Side-chain replacements in an antibody Fv against an ArnR1-like protein

The target was the ArnR1-like winged helix-turn-helix domain-containing protein from Archaeoglobus sp.: MKAGSLASNPNKSRLMEVLLKGDMKEEELLRKIRLPQKTVESLLGELLSEGFVTLSGNVYRITEDGKKALKSLKEDAGGKRR

The starting Fv, with VH and VL each numbered sequentially, was: VH: QVQLQESGPGLVKPSETLSLTCTVSGGSINLDDYSWGWIRQPPGKGLEWIGSIFDSGSTYYNPSLKSRVTISVDTSKNQFSLKMNSMTAADTAVYYCARGSGFLLLSEGGKLYLWFDYWGQGTLVTVSS VL: QSALTQPPSVSGAPGQRVAISCTGSSANIGKSNLVHWYQQLPRTAPKLLIYGNKLRPSGVPDRFSGSQSGTSASLVITGLQPEDEADYFCQSVDSNLKAAVFGTGTKVTVL

The predicted pose of the binder on its target:
């Protein structure tokens, strides 16, 4: 489980938090997150590479591994870390 | 369940144009969600991407084949097609149609991933010389 | 022209682990150039096995796993079974050619 890459890039965990609320196409993600389009596309490629999201029918979905990694990050960062 | 089926001639004479059609069933051709492409495999050899059609109707082709290939879609028939001019014996291969996920980006930065999640059964095209 | 390099063949006994390498360049295997894998059983069409370096489509057993590091990728099959005997191809997008490129293919033989 690669929670460490989430800790090193807070924008990855922000993007995953948005997908935790619902599966969505890139266009919807862009409307919900305040990041440049090229940045979002790069992060999605990294999240795919890490097995934290899937893509089908232009819809991105957080995986169970992604949920576990995000939960682990929050527990490690609980009251002391971000 | 989406299914793809190639149709067209199995035999083509040298210098003639190959024309193949892929019929999609169990779902519709939706360029907003998927791309649609052609891949070939000479007998006993590896796979070679020919080209794909993407949203907005944009087509991208293997640079080695680009000058003689055209891919088009007819959504009213739920079909997409391959035309390849100037066939030679080297073009003898099994031709597959396939549905693509992901994107080919031509601009700096962005998405550089394209994979093929459903394939037709393939059709052998022999160029007799 | 540009193909990803794979060993021509690998073999293993039932139950063993085999690994298939896929070697490219910074133009076609890297942080932004994800690697996908296809299984081709004899006289059949290729089937998507792994996408996005390590993701398995529904129905693909977890004994198949993928990874990527540097300009190389690897497909690992654990618990090798007779039905895994097939050709395996890696595939990526080459940023210079702006084209999908396939590996040279690896025949897996189950002893």
């Amino acid at each position: 489980m690669k929670a460490g890459s989430l800790a090193s890039n807070p924008n990855k965990s922000r993007l995953m938090e948005v997908l935790l609320k619902g599966d969505m196409k890139e266009e919807e993600l862009l409307r919900k997150i305040r990041l440049p389009q090229k940045t979002v596309e790069s992060l999605l490629g990294e999240l795919l590479s890490e097995g934290f999201v899937t893509l089908s029918g232009n819809v991105y979905r957080i995986t169970e591994d992604g949920k576990k990694a995000l939960k682990s990050l929050k527990e490690d960062a609980g009251g002391k870390r971000r | 369940q989406v299914q793809l089926q190639e149709s067209g001639p199995g035999l083509v004479k040298p210098s003639e144009t190959l024309s193949l059609t892929c019929t999609v069933s169990g779902g519709s051709i939706n360029l907003d969600d998927y791309s649609w492409g052609w891949i070939r495999q000479p007998p006993g050899k590896g796979l070679e991407w020919i080209g794909s059609i993407f949203d907005s109707g944009s087509t991208y082709y293997n640079p080695s084949l680009k000058s003689r290939v055209t891919i088009s879609v007819d959504t009213s028939k739920n079909q997409f097609s391959l035309k390849m001019n100037s066939m030679t014996a080297a073009d003898t291969a099994v031709y597959y149609c396939a549905r693509g996920s992901g994107f080919l980006l031509l601009s700096e930065g962005g998405k550089l991933y394209l994979w093929f999640d459903y394939w037709g059964q393939g059709t052998l095209v022999t160029v007799s010389s | 022209q540009s193909a990803l390099t794979q060993p021509p063949s690998v073999s293993g006994a039932p139950g063993q682990r085999v690994a298939i390498s896929c070697t490219g360049s910074s133009a076609n295997i890297g942080k932004s150039n994800l690697v996908h894998w296809y299984q081709q059983l004899p006289r059949t069409a290729p089937k998507l096995l792994i996408y996005g370096n390590k993701l398995r489509p529904s129905g693909v057993p977890d004994r198949f796993s993928g990874s990527q590091s540097g300009t190389s990728a690897s497909l690992v099959i654990t618990g090798l079974q007779p039905e895994d005997e097939a050709d395996y191809f890696c595939q990526s997008v080459d940023s210079n050619l702006k084209a999908a490129v396939f590996g040279t293919g690896t025949k897996v033989t189950v002893l």

All structures and outcomes described here were predicted by a structural model, and none was verified by measurement.

1. The first candidate changed VH aspartate 32 to asparagine and VL lysine 31 to arginine, and it came out behind the starting design in the prediction. VH Asp32 had only grazed target Asn58, whereas Asn32 formed a backbone hydrogen bond to it. Neither residue at VL 31 kept a lasting contact with the target. These contacts did not explain the setback, and the starting design remained the current lead.

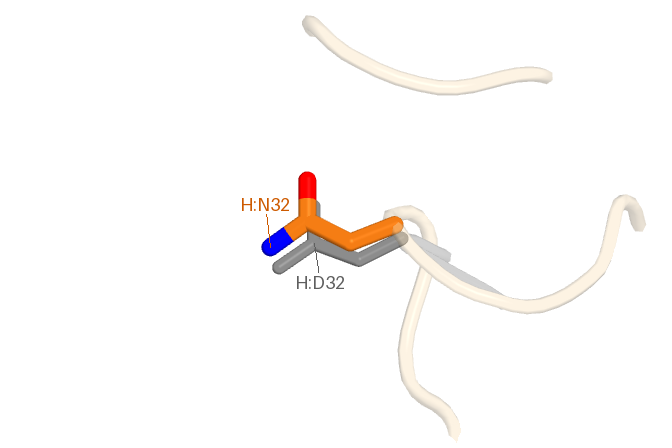
VH aspartate 32 to asparagine, with the old side chain gray and the new one orange; target residues, blue in close-ups, are too distant to appear here. Here and below, any dashes link polar atoms that lie close in one sampled model; the text goes by what most predictions agree on, which may be fewer bonds.

2. Changing VH glycine 110 to asparagine and VH tyrosine 113 to valine was predicted to impair binding severely. Tyr113 had rested against target Gly45 and Leu48 and hydrogen-bonded to target Tyr60; valine, short and without a hydroxyl, did neither. Asn110 lost glycine's faint contact with target Glu41, and the Fv sat differently on the target. The missing tyrosine was the likelier cause, although the pairing left that unproven. Neither replacement was kept.

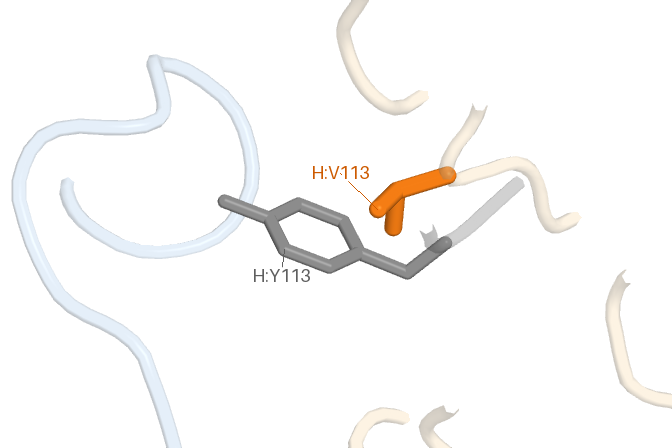
VH tyrosine 113 to valine, with the old binder overlaid on the new pose and no target residue near enough to draw.

3. With VH glutamate 108 changed to tyrosine, the modelled interface improved. Glu108 had only brushed target Lys38, despite their opposite charges. Tyr108 lay against target Gln37 and made a backbone hydrogen bond to target Glu41. A broad ring apparently suited this helical surface better than a charge that formed no salt bridge. This candidate became the current lead.

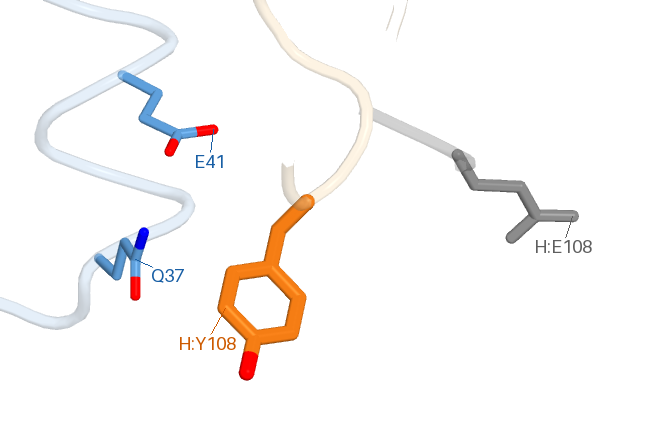
VH glutamate 108 to tyrosine beside target Gln37 and Glu41, with the old binder overlaid on the new pose.

4. Shortening VL leucine 55 to valine was expected to reduce affinity sharply. Leucine had fitted against target Gly51 and Thr54, while valine only skimmed those residues and target Leu48 and Val53. Both side chains are hydrophobic, so the loss probably reflected reach and shape: valine is a carbon shorter and branches nearer the backbone. Leucine stayed.

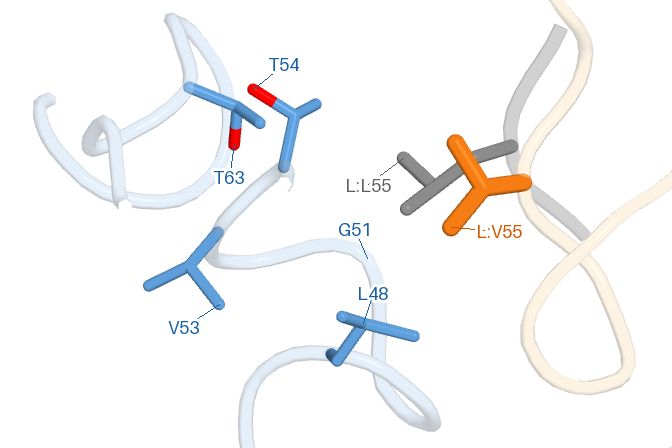
VL leucine 55 to valine among target Leu48, Gly51, Val53, Thr54 and Thr63.

5. The next candidate took VH aspartate 33 to glutamate and VL tyrosine 51 to leucine, and it fell far behind in the prediction. Asp33 had formed a salt bridge with target Lys25 and lain against target Gly57; the framework residue Tyr51 had lightly touched target Thr54 and Leu55. The altered Fv could not be placed reliably, so no new contacts could assign the blame. Both replacements were dropped.

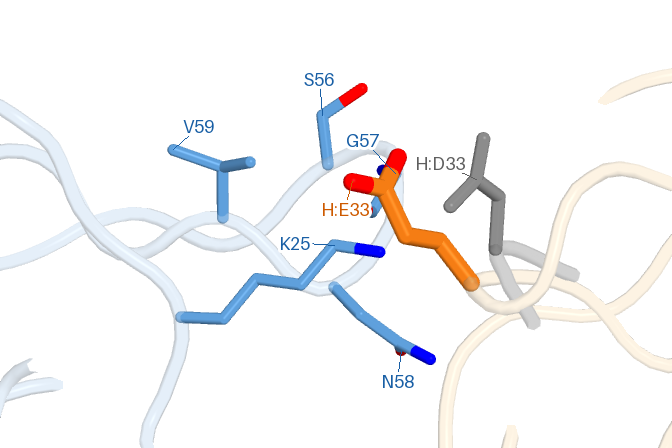
VH aspartate 33 to glutamate, superimposed on the earlier pose near target Lys25 and Ser56 through Val59.

6. When VH tyrosine 113 was changed to lysine, the modelled interface deteriorated badly. Tyrosine had covered target Gly45 and Leu48 and hydrogen-bonded to target Tyr60, but with lysine no dependable binding arrangement emerged. This single replacement isolated the position's importance, suggesting that a flexible, charged chain was a poor substitute for a ring on this largely nonpolar patch. The current lead kept Tyr113.

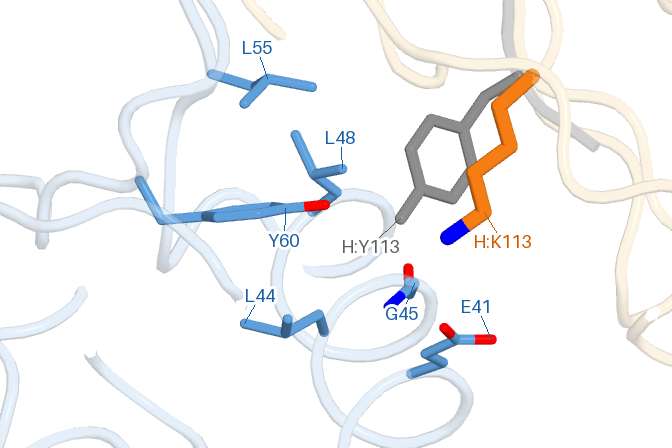
VH tyrosine 113 to lysine, superimposed on the earlier pose among target residues including Gly45, Leu48 and Tyr60.

7. A replacement of VH serine 107 to asparagine was predicted to impair binding greatly. Both residues made only glancing contact with target Glu41, and the differences appeared elsewhere. VH Phe103 came away from target Leu55 and Asn58, and VH Tyr108 from target Gln37, although VH Lys111 gained contact with target Gly45. The larger side chain may have disturbed the shape of CDR-H3. Serine was retained.

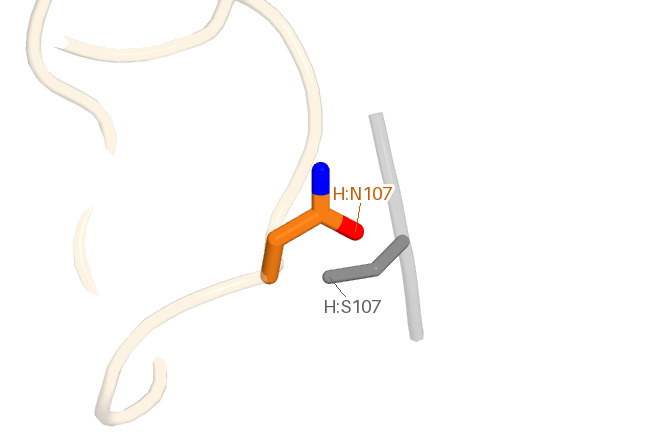
VH serine 107 to asparagine, with the old binder overlaid on the new pose and no target residue within drawing range.

8. Changing VH glycine 110 to histidine and VL lysine 54 to threonine left predicted binding about the same. His110 settled against target Glu41, which glycine had scarcely reached. Thr54 hydrogen-bonded to the backbone of target Ser49, giving up lysine's packing and hydrogen bond at target Glu50, and VH Tyr113 lost contact with target Gly45. Gains and losses may have cancelled, and the current lead stood.

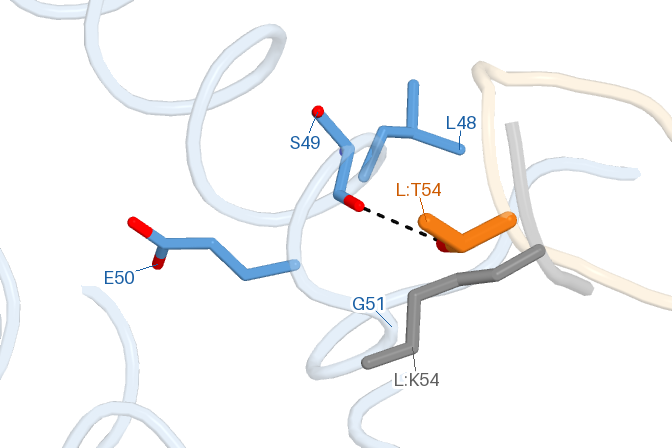
VL lysine 54 to threonine beside target Leu48, Ser49, Glu50 and Gly51.

9. Together, the replacements of VH aspartate 33 to threonine and VH glycine 110 to leucine were expected to enhance affinity. Position 33 exchanged its salt bridge to target Lys25 and its contact with target Gly57 for a hydrogen bond between its own backbone and that of target Asn58. Leu110 spread across target Lys38, Glu41 and Ser42, plausibly covering their carbon-rich portions as glycine could not. Elsewhere, VH Asp32 gained a backbone hydrogen bond to target Lys25, VH Lys111 pressed against target Glu26 and VH Trp115 reached target Leu48, while VH Tyr113 left target Gly45. Neither replacement could be credited alone, and both joined Tyr108 in the current lead.

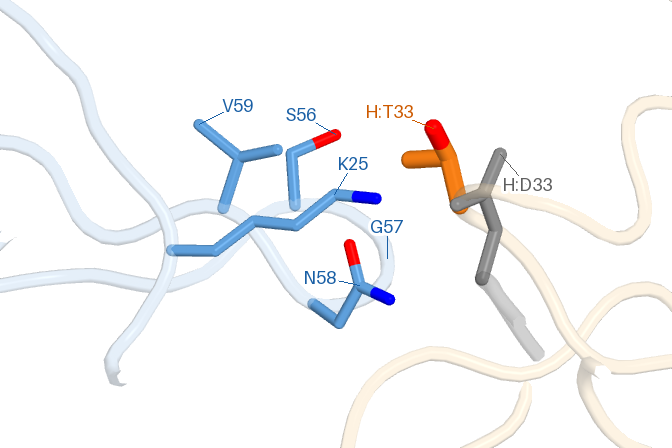
VH aspartate 33 to threonine near target Lys25 and Ser56 through Val59.

10. A candidate changing VH glycine 102 to tyrosine and VH phenylalanine 103 to leucine came out far behind in the prediction. Gly102 had shared a main-chain hydrogen bond with target Gly57, and Phe103 had nestled against target Leu55, Asn58 and Tyr60. Their successors made only marginal contacts. VH Asp32 also lost its backbone hydrogen bonds, and new contacts from VH Leu105 and VL Leu34 did not compensate. Added bulk at 102, the missing ring at 103, or both could have loosened the fit. The pair was discarded.

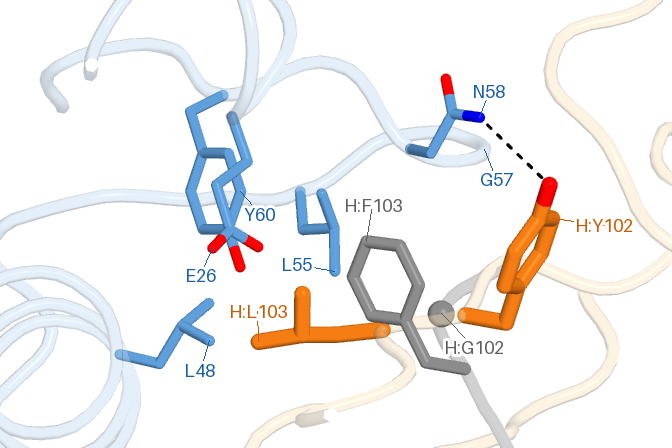
VH glycine 102 to tyrosine and phenylalanine 103 to leucine, with target residues including Leu55, Gly57, Asn58 and Tyr60.

11. After VH phenylalanine 103 went to arginine and VL tyrosine 51 to phenylalanine, the modelled interface deteriorated markedly. Arg103 formed a salt bridge with target Glu26 but abandoned the ring's contacts with target Leu55, Asn58 and Tyr60. Phe51 lacked the hydroxyl for the hydrogen bond that Tyr51 made to target Thr54 in the current lead. The Fv shifted, and VH Tyr34, Ser107 and Tyr108 lost contacts too. The new charge pair evidently could not repay these losses, and neither replacement was adopted.

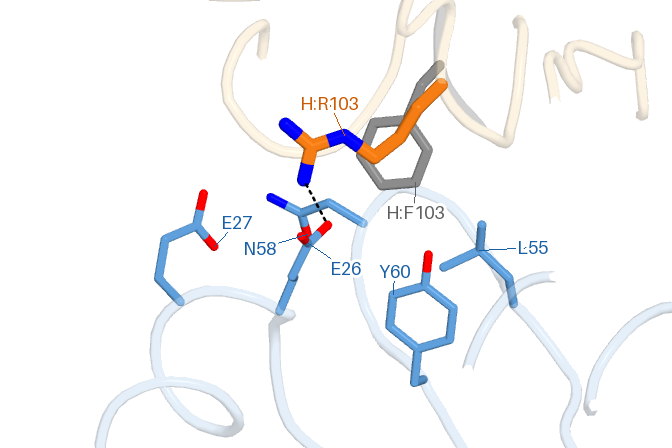
VH phenylalanine 103 to arginine among target Glu26, Glu27, Leu55, Asn58 and Tyr60.

12. Converting VH serine 101 to arginine and VL glycine 52 to tyrosine was expected to reduce affinity drastically. Ser101 had sat against target Gly57 and hydrogen-bonded to its backbone, while Gly52 had just reached target Leu48 and Ser49. The candidate's placement was too uncertain to read. Crowding at either site was plausible, since both small residues had become large. The current lead was unchanged.

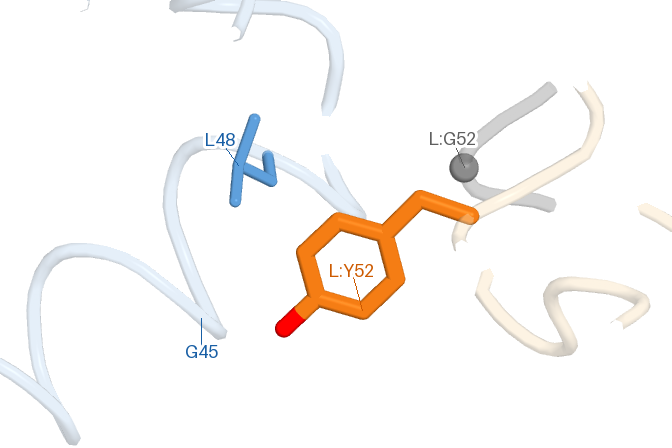
VL glycine 52 to tyrosine beside target Gly45 and Leu48.

13. On its own, VH serine 101 to aspartate was predicted to impair binding severely. Aspartate kept the hydrogen bond to the backbone of target Gly57 but leaned against target Ser56 instead. In CDR-H1, VH Asp32, Thr33 and Tyr34 lost hydrogen bonds to target Lys25, Asn58 and Ser56, respectively, though Thr33 gained contact with target Gly57. A larger, charged group seemed to preserve the local bond at its neighbors' expense, and serine stayed.

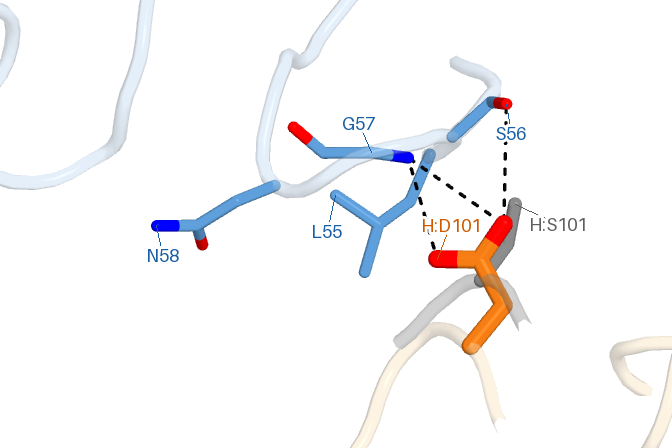
VH serine 101 to aspartate alongside target Leu55, Ser56, Gly57 and Asn58.

14. Changing VH glycine 102 to aspartate and VL leucine 34 to tyrosine put the candidate far behind in the prediction. Gly102 had bonded backbone to backbone with target Gly57, and Leu34 had rested on target Leu48. No trustworthy arrangement was found for the new pair. As in candidate 10, a side chain at 102 may have obstructed the close backbone approach, but neither candidate tested that alone. Both replacements were set aside.

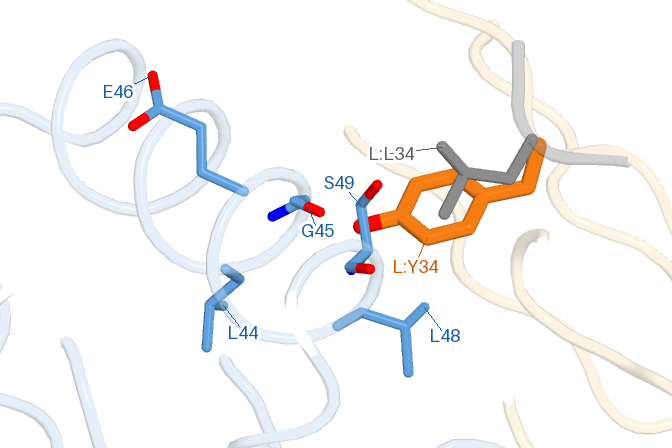
VL leucine 34 to tyrosine, superimposed on the earlier pose near target Leu44, Gly45, Glu46, Leu48 and Ser49.

15. With VH threonine 33 changed to isoleucine and VH leucine 110 to isoleucine, expected affinity held roughly level. Ile33 preserved the main-chain hydrogen bond with target Asn58 and added contact with target Val59. Ile110 still covered target Glu41 and Ser42 but no longer Lys38, and VH Trp115 lost target Leu48. The tolerance at 33 was consistent with a bond that needed no side-chain hydroxyl. Thr33 and Leu110 remained in the current lead.

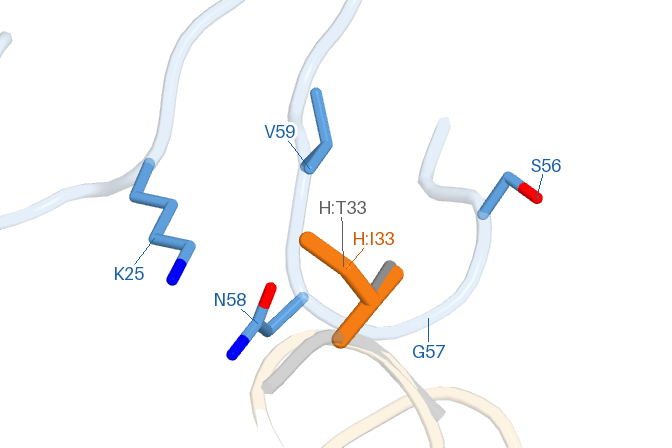
VH threonine 33 to isoleucine near target Lys25 and Ser56 through Val59.

16. Taking VH tyrosine 108 to leucine and VH tyrosine 113 to phenylalanine made the modelled interface deteriorate greatly. Leu108 held target Lys38 but lost Gln37. Phe113 lay against target Gly45 instead of Leu48 and Leu55, with no hydroxyl to bond to target Tyr60. VH Leu110 and Lys111 also lost some packing. The hydroxyl may have helped position the ring at 113, though its effect was inseparable from the change at 108. Both tyrosines were kept.

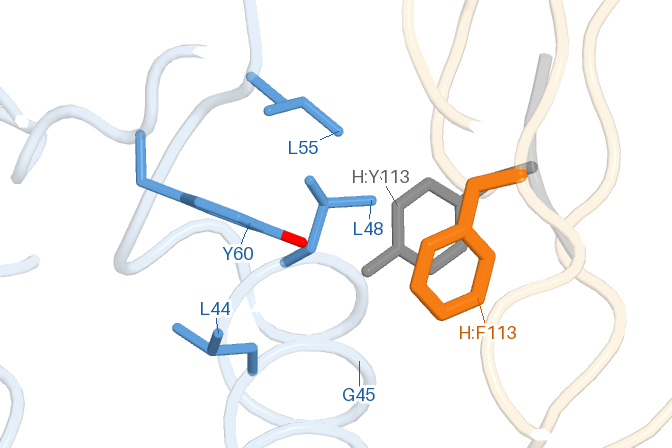
VH tyrosine 113 to phenylalanine among target Leu44, Gly45, Leu48, Leu55 and Tyr60.

17. The replacements of VH leucine 105 to threonine and VL leucine 34 to phenylalanine were expected to reduce affinity. Neither residue at 105 engaged the target consistently. Phe34 extended leucine's contact with target Leu48 to Gly45 and Ser49, but VH Trp115 lost target Leu48, VL Asn53 lost its hydrogen bond to target Ser49, and VH Lys111 lost packing against target Glu26. The ring may have displaced its neighbors, or Thr105 may have altered CDR-H3. Neither was carried forward.

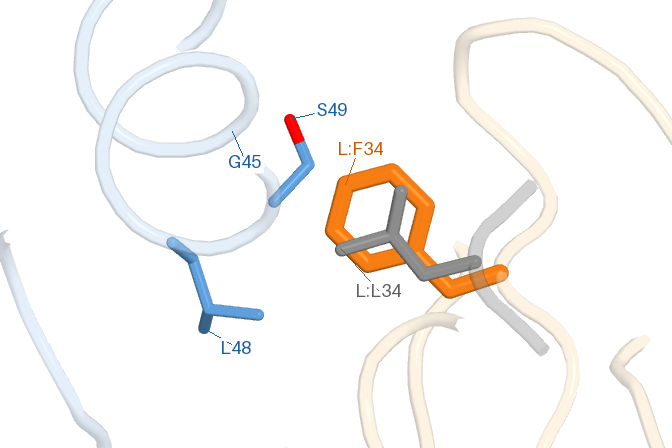
VL leucine 34 to phenylalanine beside target Gly45, Leu48 and Ser49.

The best design overall was candidate 9, carrying VH Thr33, Tyr108 and Leu110. It came out far ahead of the starting design in the prediction, and its interface was modelled with confidence.

Its sequence was: VH: QVQLQESGPGLVKPSETLSLTCTVSGGSINLDTYSWGWIRQPPGKGLEWIGSIFDSGSTYYNPSLKSRVTISVDTSKNQFSLKMNSMTAADTAVYYCARGSGFLLLSYGLKLYLWFDYWGQGTLVTVSS VL: QSALTQPPSVSGAPGQRVAISCTGSSANIGKSNLVHWYQQLPRTAPKLLIYGNKLRPSGVPDRFSGSQSGTSASLVITGLQPEDEADYFCQSVDSNLKAAVFGTGTKVTVL

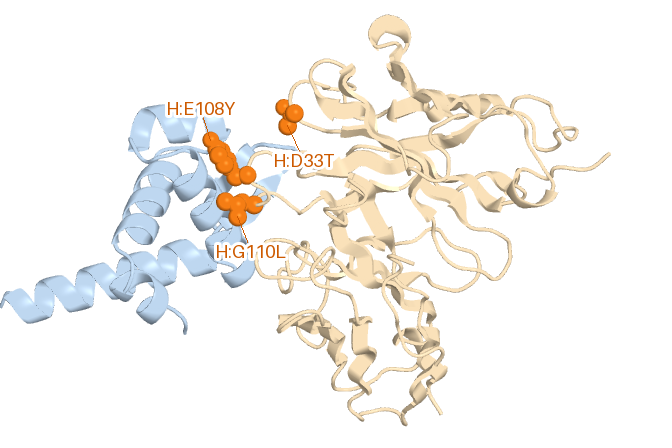
The whole final complex, with the target pale blue, the binder pale orange and the side chains that differ from the start as orange spheres.

The predictions favored an interface built around CDR-H3. VH Phe103, Tyr113 and Trp115 supplied aromatic rings to the patch formed by target Leu48, Leu55 and Tyr60, with Tyr113 adding a hydrogen bond. Along the target helix from Gln37 to Ser42, they favored tyrosine at VH 108 and, in paired replacements, leucine or isoleucine at VH 110, while VH Lys111 formed salt bridges with target Glu26 and Glu41. Small residues were preferred at VH Ser101 and Ser107, and probably Gly102. VH 101 and 102 joined VH 32 to 34 in hydrogen-bonding to target Ser56 through Asn58. On VL, position 55 appeared to need leucine's reach, supported by hydrophobic Leu34 and hydrogen bonds from Tyr51, Asn53 and Lys54.

The predictions disfavored trading the central rings for charged or smaller side chains, enlarging those serines, and shortening VL Leu55. A new contact or salt bridge was a poor guide to predicted affinity when neighboring residues lost their own.